User: The target is holo-[acyl-carrier-protein] synthase from Ignavibacteria: MIVGTGVDIIEIDRIQKSIERYEDRFLNKIYTPTEIEYCSAKADKYRRFAARWAIKEAVYKALMKFDETIAWKDISVKNDSDGAPVLEELEKITRIKEMGISVHITLSHSNNYAVAMAIAEK

The starting binder is a nanobody: QVQLQESGGGTVQPGGSLKLSCSAAPEDTLDDATLGWFRQAPGQEREFVAGIIWSSGSTYYADSVKGRFTISRDNAMNAVYLQMNSVKAEDTAVYYCAALIVFGYSRVAEYYDYWGQGTQVTVSS

In silico complex, binder last:
Amino acid sequence: MIVGTGVDIIEIDRIQKSIERYEDRFLNKIYTPTEIEYCSAKADKYRRFAARWAIKEAVYKALMKFDETIAWKDISVKNDSDGAPVLEELEKITRIKEMGISVHITLSHSNNYAVAMAIAEK
Amino acid sequence: QVQLQESGGGTVQPGGSLKLSCSAAPEDTLDDATLGWFRQAPGQEREFVAGIIWSSGSTYYADSVKGRFTISRDNAMNAVYLQMNSVKAEDTAVYYCAALIVFGYSRVAEYYDYWGQGTQVTVSS
């Protein structure tokens, strides 16, 4: 049964401008060290940072009724053995899973936008 | 860097209305900012009340104030307002204006970079 949904779209350029203007203040506020290391190593790093932003926003919207204290760094994206994006099982995500809730994420992008969707099911 | 100054606090009767104002003085622009209102009652943690993403005007509210409070902005004045209607005793608190240098939404007080000094709202008969 679907118990939560979330979607978010973001301009890649807005993420790029924030990173260029605020540097570590922006990165360390929003992203985990794992995410920063992964994204910064890629030629298309701003798109990857934007996709992770969209995933964090979408996941928050899907889960906020179960724990409204979930913050950006509680939602960390890593890649599985097939290269697909998955949520790292940090403390608050682990608690959500212990409630019997599964979270599914997907993303897409164009040249200018990243979009993500999250579905919470029980 | 953003300097914030609240005003409009005071005493109001239950069921009454009050409007809070927050003047923002950014070094450059608020285009990358989200502004919000938090409140803190004695012996309580600061709690999120309402927020507005400056660039889009998108607004967000705590469940406890939905339908009663309205956040708005004035682009020309760099000002954010909180219209408080149908106030209740539990709305008594110090209200803080806060700014986040990220255009995204957050209810978490520790992510906000800049804070005003607060303005007292007291709901009493």

Where do they meet?

Expert: Numbering is sequential along each chain, with no antibody scheme. The binder's CDR3 covers a largely helical patch that includes the target's Phe26, Ile30, Trp53 and Trp72, while CDR1 and CDR2 meet the target's Arg14, Arg21 and Tyr22. None of these binders has been made or assayed, so all structures and binding effects are computed. Each mutant is compared with the incumbent, the best design so far.

User: What does Tyr111Phe do in CDR3?

Expert: Computed binding goes down. The binder's Tyr111 lies against the target's Lys29, Ala71 and Trp72, with a backbone hydrogen bond to Lys29. The mutant cannot be placed reliably, but since only the hydroxyl is removed, that group probably matters.

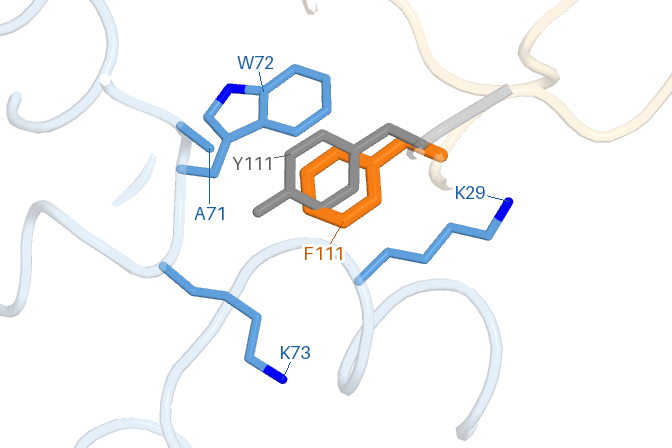
Tyr111Phe, old side chain gray and new orange, with the target's Lys29, Ala71, Trp72 and Lys73 in blue. Here and below, any dashes link polar atoms that lie close in one sampled model; some don't hold up in repeat predictions, and the text doesn't count them.

User: And Ser106Asp, in the same loop?

Expert: It is predicted to be harmful. Ser106 rests against the target's Trp72, and the mutant's position is uncertain. A charged carboxylate may be a poor neighbour for that ring.

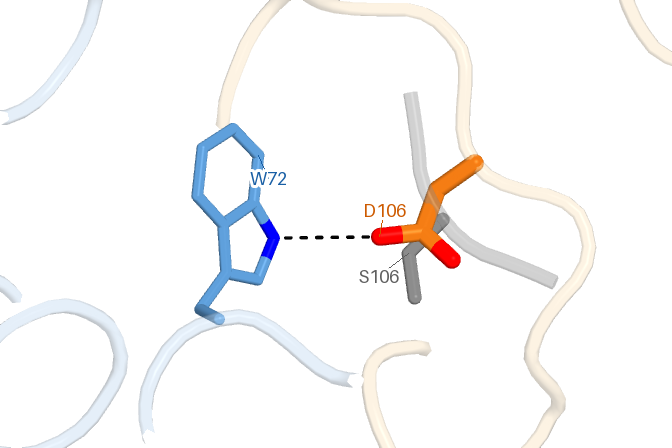
Ser106Asp beside the target's Trp72.

User: What about Asp113His, toward the end of CDR3?

Expert: Computed binding drops. Asp113 forms a salt bridge with the target's Lys29, which a mostly neutral histidine cannot replace. That is the likely cost, though no dependable model of the complex emerges.

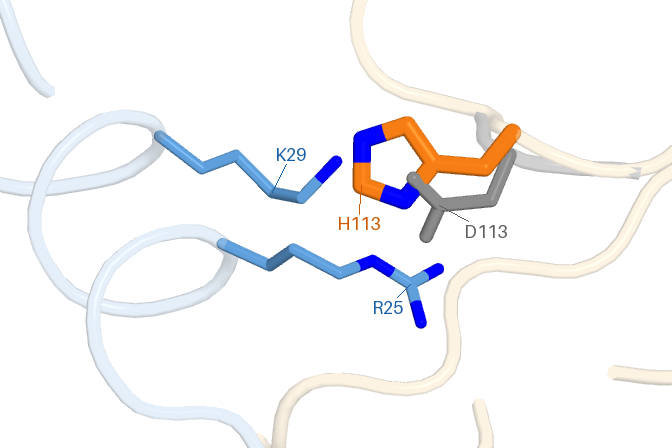
Asp113His, overlaid on the earlier pose, with the target's Arg25 and Lys29.

User: How does Tyr111Arg fare?

Expert: This change is predicted to be harmful. It gives up the ring lying against the target's Ala71 and Trp72 and could bring positive charge near Lys29. Its actual contacts are too uncertain to describe.

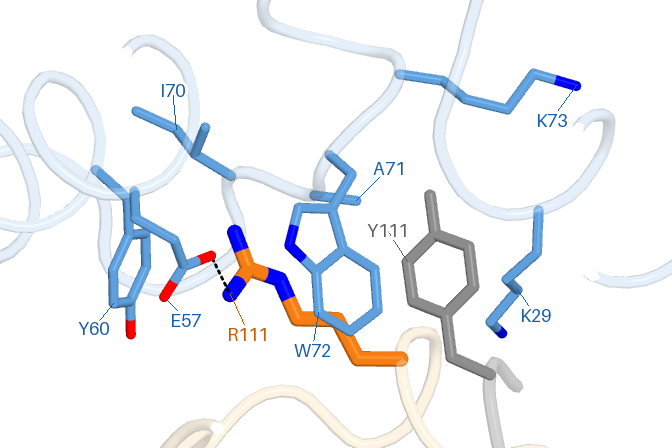
Tyr111Arg among target residues including Lys29, Tyr60, Ala71 and Trp72.

User: And Asp113Thr?

Expert: Computed binding falls, with no trustworthy placement. Threonine can hydrogen-bond but, like histidine, lacks the negative charge that pairs with the target's Lys29, which suggests that polarity alone is insufficient.

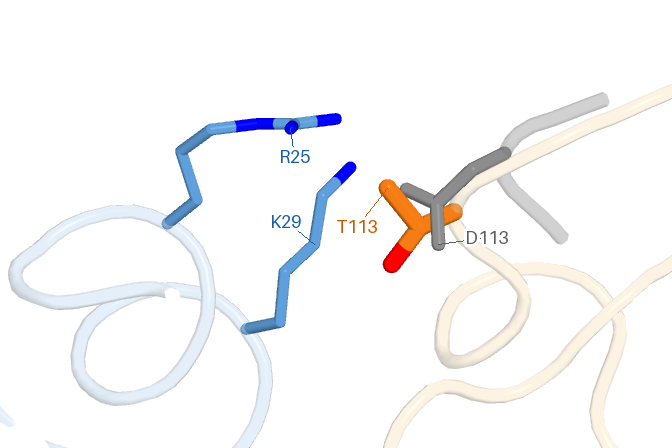
Asp113Thr near the target's Arg25 and Lys29.

User: What happens with Ile101Tyr in CDR3?

Expert: Computed binding goes up, and this mutant becomes the incumbent. Both side chains lie against the target's Tyr22, so the partner is unchanged. A broad aromatic ring may simply cover it better than isoleucine does.

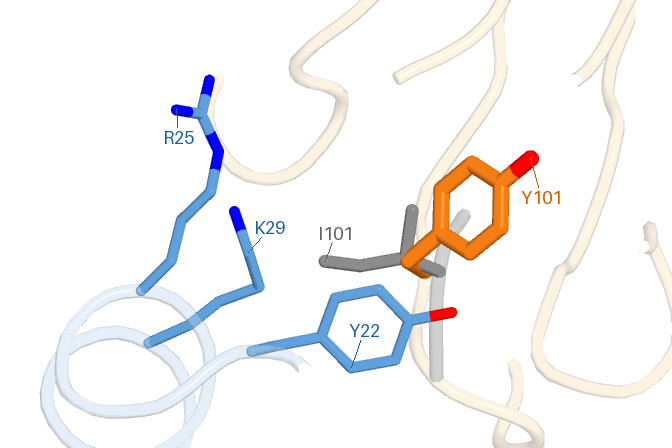
Ile101Tyr with the target's Tyr22, Arg25 and Lys29.

User: What about Phe103Pro, two residues along?

Expert: It is predicted to be harmless, with no real gain, so Phe103 stays. Phenylalanine touches the target's Ile10, Arg14, Ile15 and Trp53; proline keeps Arg14 and Trp53 and picks up Phe26. Elsewhere, the binder's Val102 leaves Ile30, and salt bridges from its Asp28 to Arg21 and its Arg107 to Glu68 disappear. The contacts do not explain why these losses cost so little.

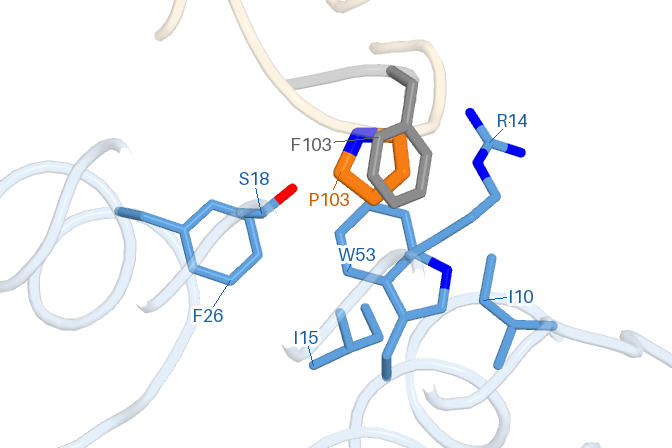
Phe103Pro with the target's Ile10, Arg14, Ile15, Phe26 and Trp53.

User: How does Tyr111Glu compare?

Expert: Computed binding goes down. In the incumbent, Tyr111 also hydrogen-bonds to the backbone of the target's Lys73. Glutamate bonds to the Trp72 backbone instead, keeping the backbone bond to Lys29 and contact with Ala71 and Trp72, but it no longer nestles against Lys29.

The binder's Arg107 gains contact with Tyr60, and its Val108 with Thr69 and Ala71, while its Phe103 loses Ile15. The gains apparently do not make up for the tyrosine.

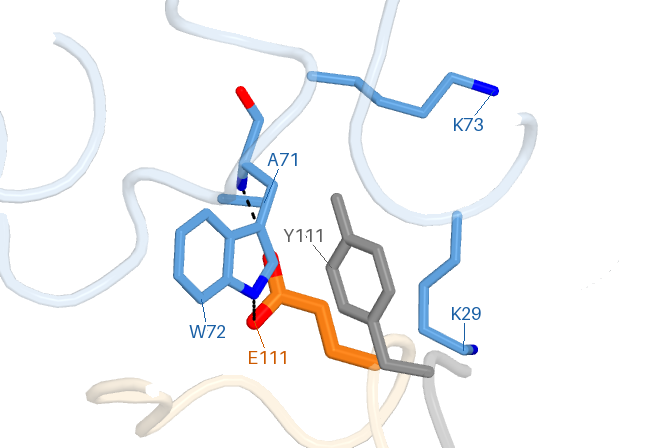
Tyr111Glu with the target's Lys29, Ala71, Trp72 and Lys73.

User: What does Leu100Asn do in CDR3?

Expert: It is predicted to be very harmful. Leu100 sits against the target's Lys29 and Trp72, and the mutant has no reliable placement. Asparagine is similar in size but polar, so hydrophobic character is probably what counts.

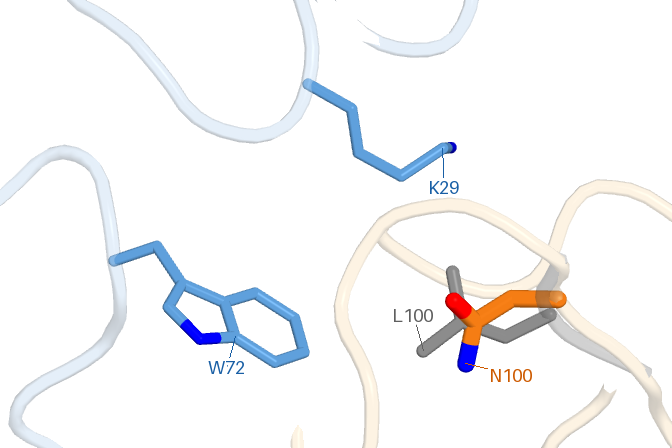
Leu100Asn, overlaid on the earlier pose, with the target's Lys29 and Trp72.

User: And Tyr111Trp?

Expert: Computed binding falls steeply, and the mutant's position is unresolved. Tryptophan is bulkier and lacks the hydroxyl. Together, the substitutions here suggest that tyrosine's particular shape and hydrogen bonding suit the surface between the target's Lys29 and Lys73.

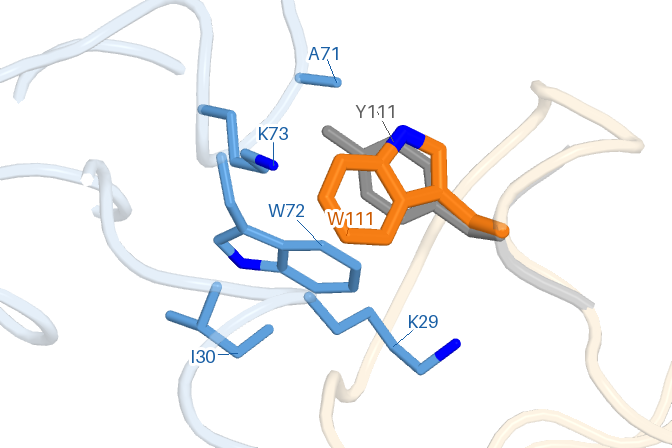
Tyr111Trp, overlaid on the earlier pose, with the target's Lys29, Ile30, Ala71, Trp72 and Lys73.

User: In CDR1, what about Asp28Tyr?

Expert: The change is predicted to be harmful. Asp28 forms a salt bridge with the target's Arg21, whereas tyrosine finds no lasting partner. The binder's Arg107 settles against the target's Glu68, apparently without compensating.

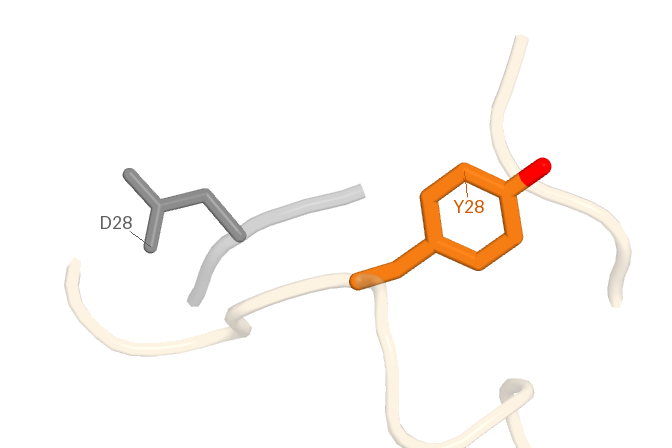
Asp28Tyr, with the old binder overlaid on the new pose and no target residue near enough to draw.

User: And Asp28Asn?

Expert: Computed binding goes down sharply, leaving no credible model of the complex. Asparagine keeps the shape but, like tyrosine, removes the charge facing the target's Arg21. Charge seems useful here, although the proline mutant loses that bridge at little cost, and the contacts do not show why asparagine fares worse than tyrosine.

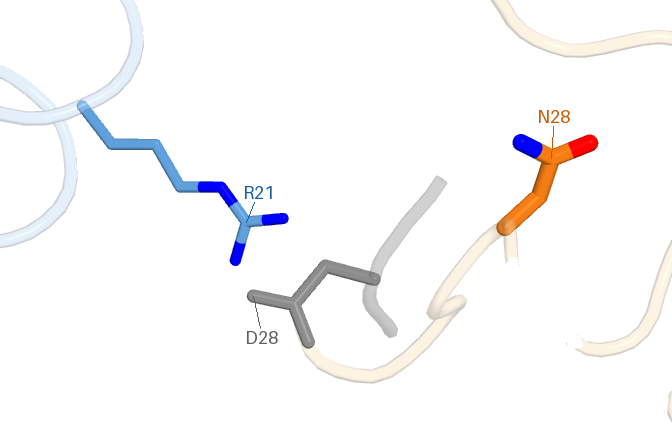
Asp28Asn, overlaid on the earlier pose, with the target's Arg21.

User: What does Tyr105Leu do in CDR3?

Expert: Computed binding goes up substantially, making this the incumbent, with Tyr101 retained. Tyr105 only grazes the target's Tyr60 and Trp72, and leucine just brushes Trp72. The binder's Arg107 gains contact with Glu68, but it also does so in Asp28Tyr. The contacts leave the gain largely unexplained; perhaps a smaller side chain lets the loop settle better.

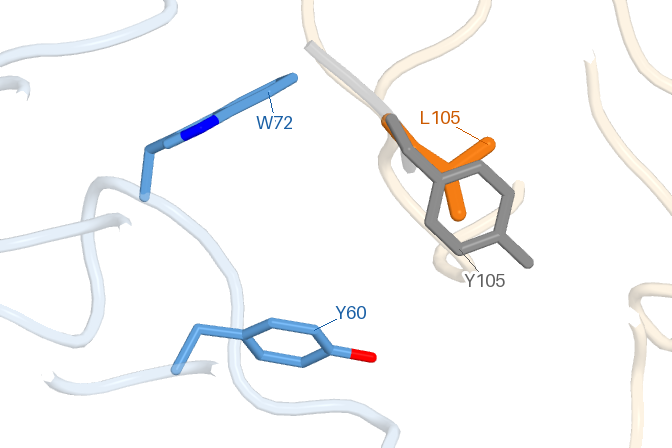
Tyr105Leu with the target's Tyr60 and Trp72.

User: How about Phe103Tyr?

Expert: It is predicted to be strongly harmful. Phe103 now touches the target's Ile10, Arg14, Ile15, Phe26 and Trp53. Tyrosine keeps only Arg14, and the binder's Ser55 loses its hydrogen bond to that arginine. This mostly hydrophobic pocket seems to accept a smaller nonpolar residue, such as proline, but not an added hydroxyl.

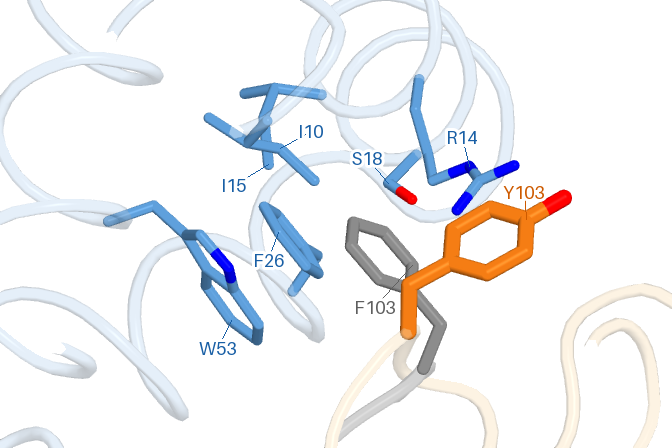
Phe103Tyr with the target's Ile10, Arg14, Ile15, Phe26 and Trp53.

User: And Ser55Arg, in CDR2?

Expert: Computed binding drops a long way. Serine hydrogen-bonds to the target's Arg14, while arginine puts a second positive charge beside it, probably trading attraction for repulsion.

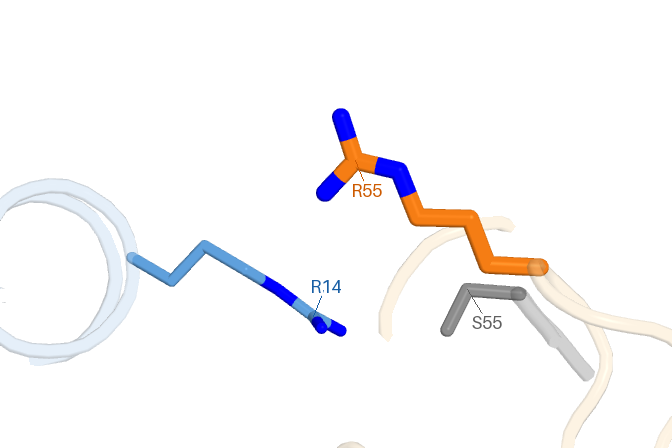
Ser55Arg beside the target's Arg14.

User: What about Asp32Leu in CDR1?

Expert: The prediction is a very harmful change. Asp32 forms a salt bridge with the target's Arg21 and both touches and hydrogen-bonds to Tyr22. Leucine touches the two residues but can make neither bond. The binder's Asp31 picks up a salt bridge to Arg21, seemingly an inadequate substitute.

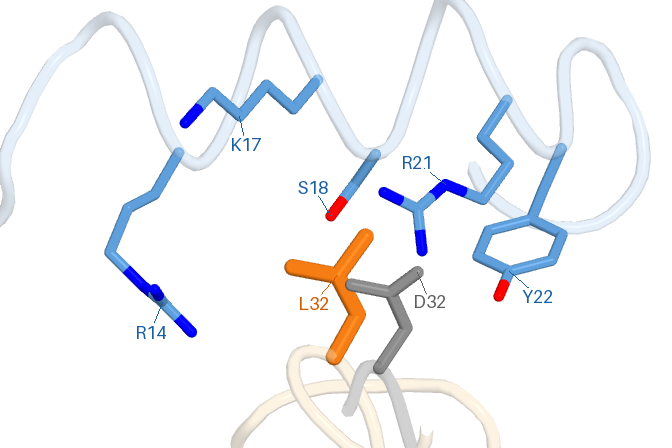
Asp32Leu with the target's Arg14, Ser18, Arg21 and Tyr22.

User: And Leu105Ile?

Expert: Computed binding is about level, so Leu105 stays. Both isomers make only glancing contact with the target's Trp72, which may be why their branching matters little.

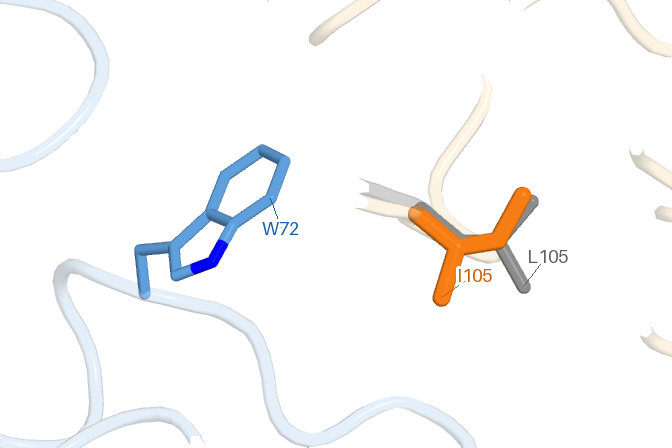
Leu105Ile beside the target's Trp72.

User: Which design is best overall, and what does this target want?

Expert: The best carries Ile101Tyr and Tyr105Leu: QVQLQESGGGTVQPGGSLKLSCSAAPEDTLDDATLGWFRQAPGQEREFVAGIIWSSGSTYYADSVKGRFTISRDNAMNAVYLQMNSVKAEDTAVYYCAALYVFGLSRVAEYYDYWGQGTQVTVSS

Its computed binding is far above the start's, though the modelled interface is only moderately certain.

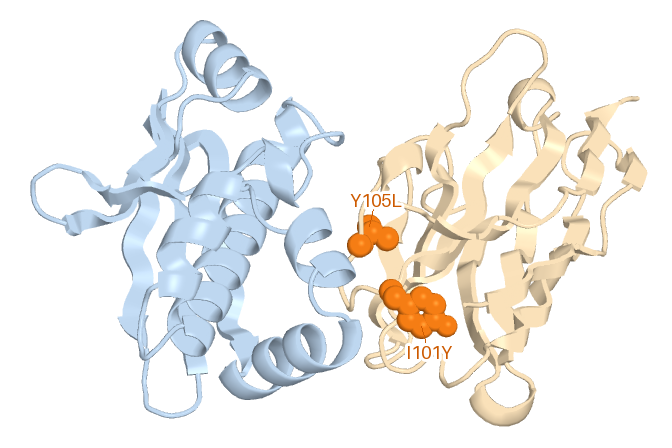
The final complex, target pale blue and binder pale orange, with the side chains that differ from the start as orange spheres.

The predictions favor a hydrophobic centre in CDR3. The binder's Phe103 fills the pocket around the target's Ile10, Ile15 and Trp53, and its Val102, never varied, meets Phe26, Ile30, Trp53 and Trp72. On the binder, they favor tyrosine at 101 against the target's Tyr22, tyrosine at 111 between Lys29 and Lys73, and leucine or isoleucine at 105. Leucine is also preferred to asparagine at 100, although it is not among the final model's contacts.

Around that centre, the predictions favor partners for the target's positive charges: the binder's Asp28 and Asp32 for Arg21, Asp113 for Lys29, and Ser55 for Arg14. The binder's Arg107, also never varied, pairs with the target's Glu68 and Tyr60. They argue against neutralizing those aspartates, replacing Tyr111, or giving the binder a hydroxyl on the ring at 103, a negative charge at 106 or a positive charge at 55.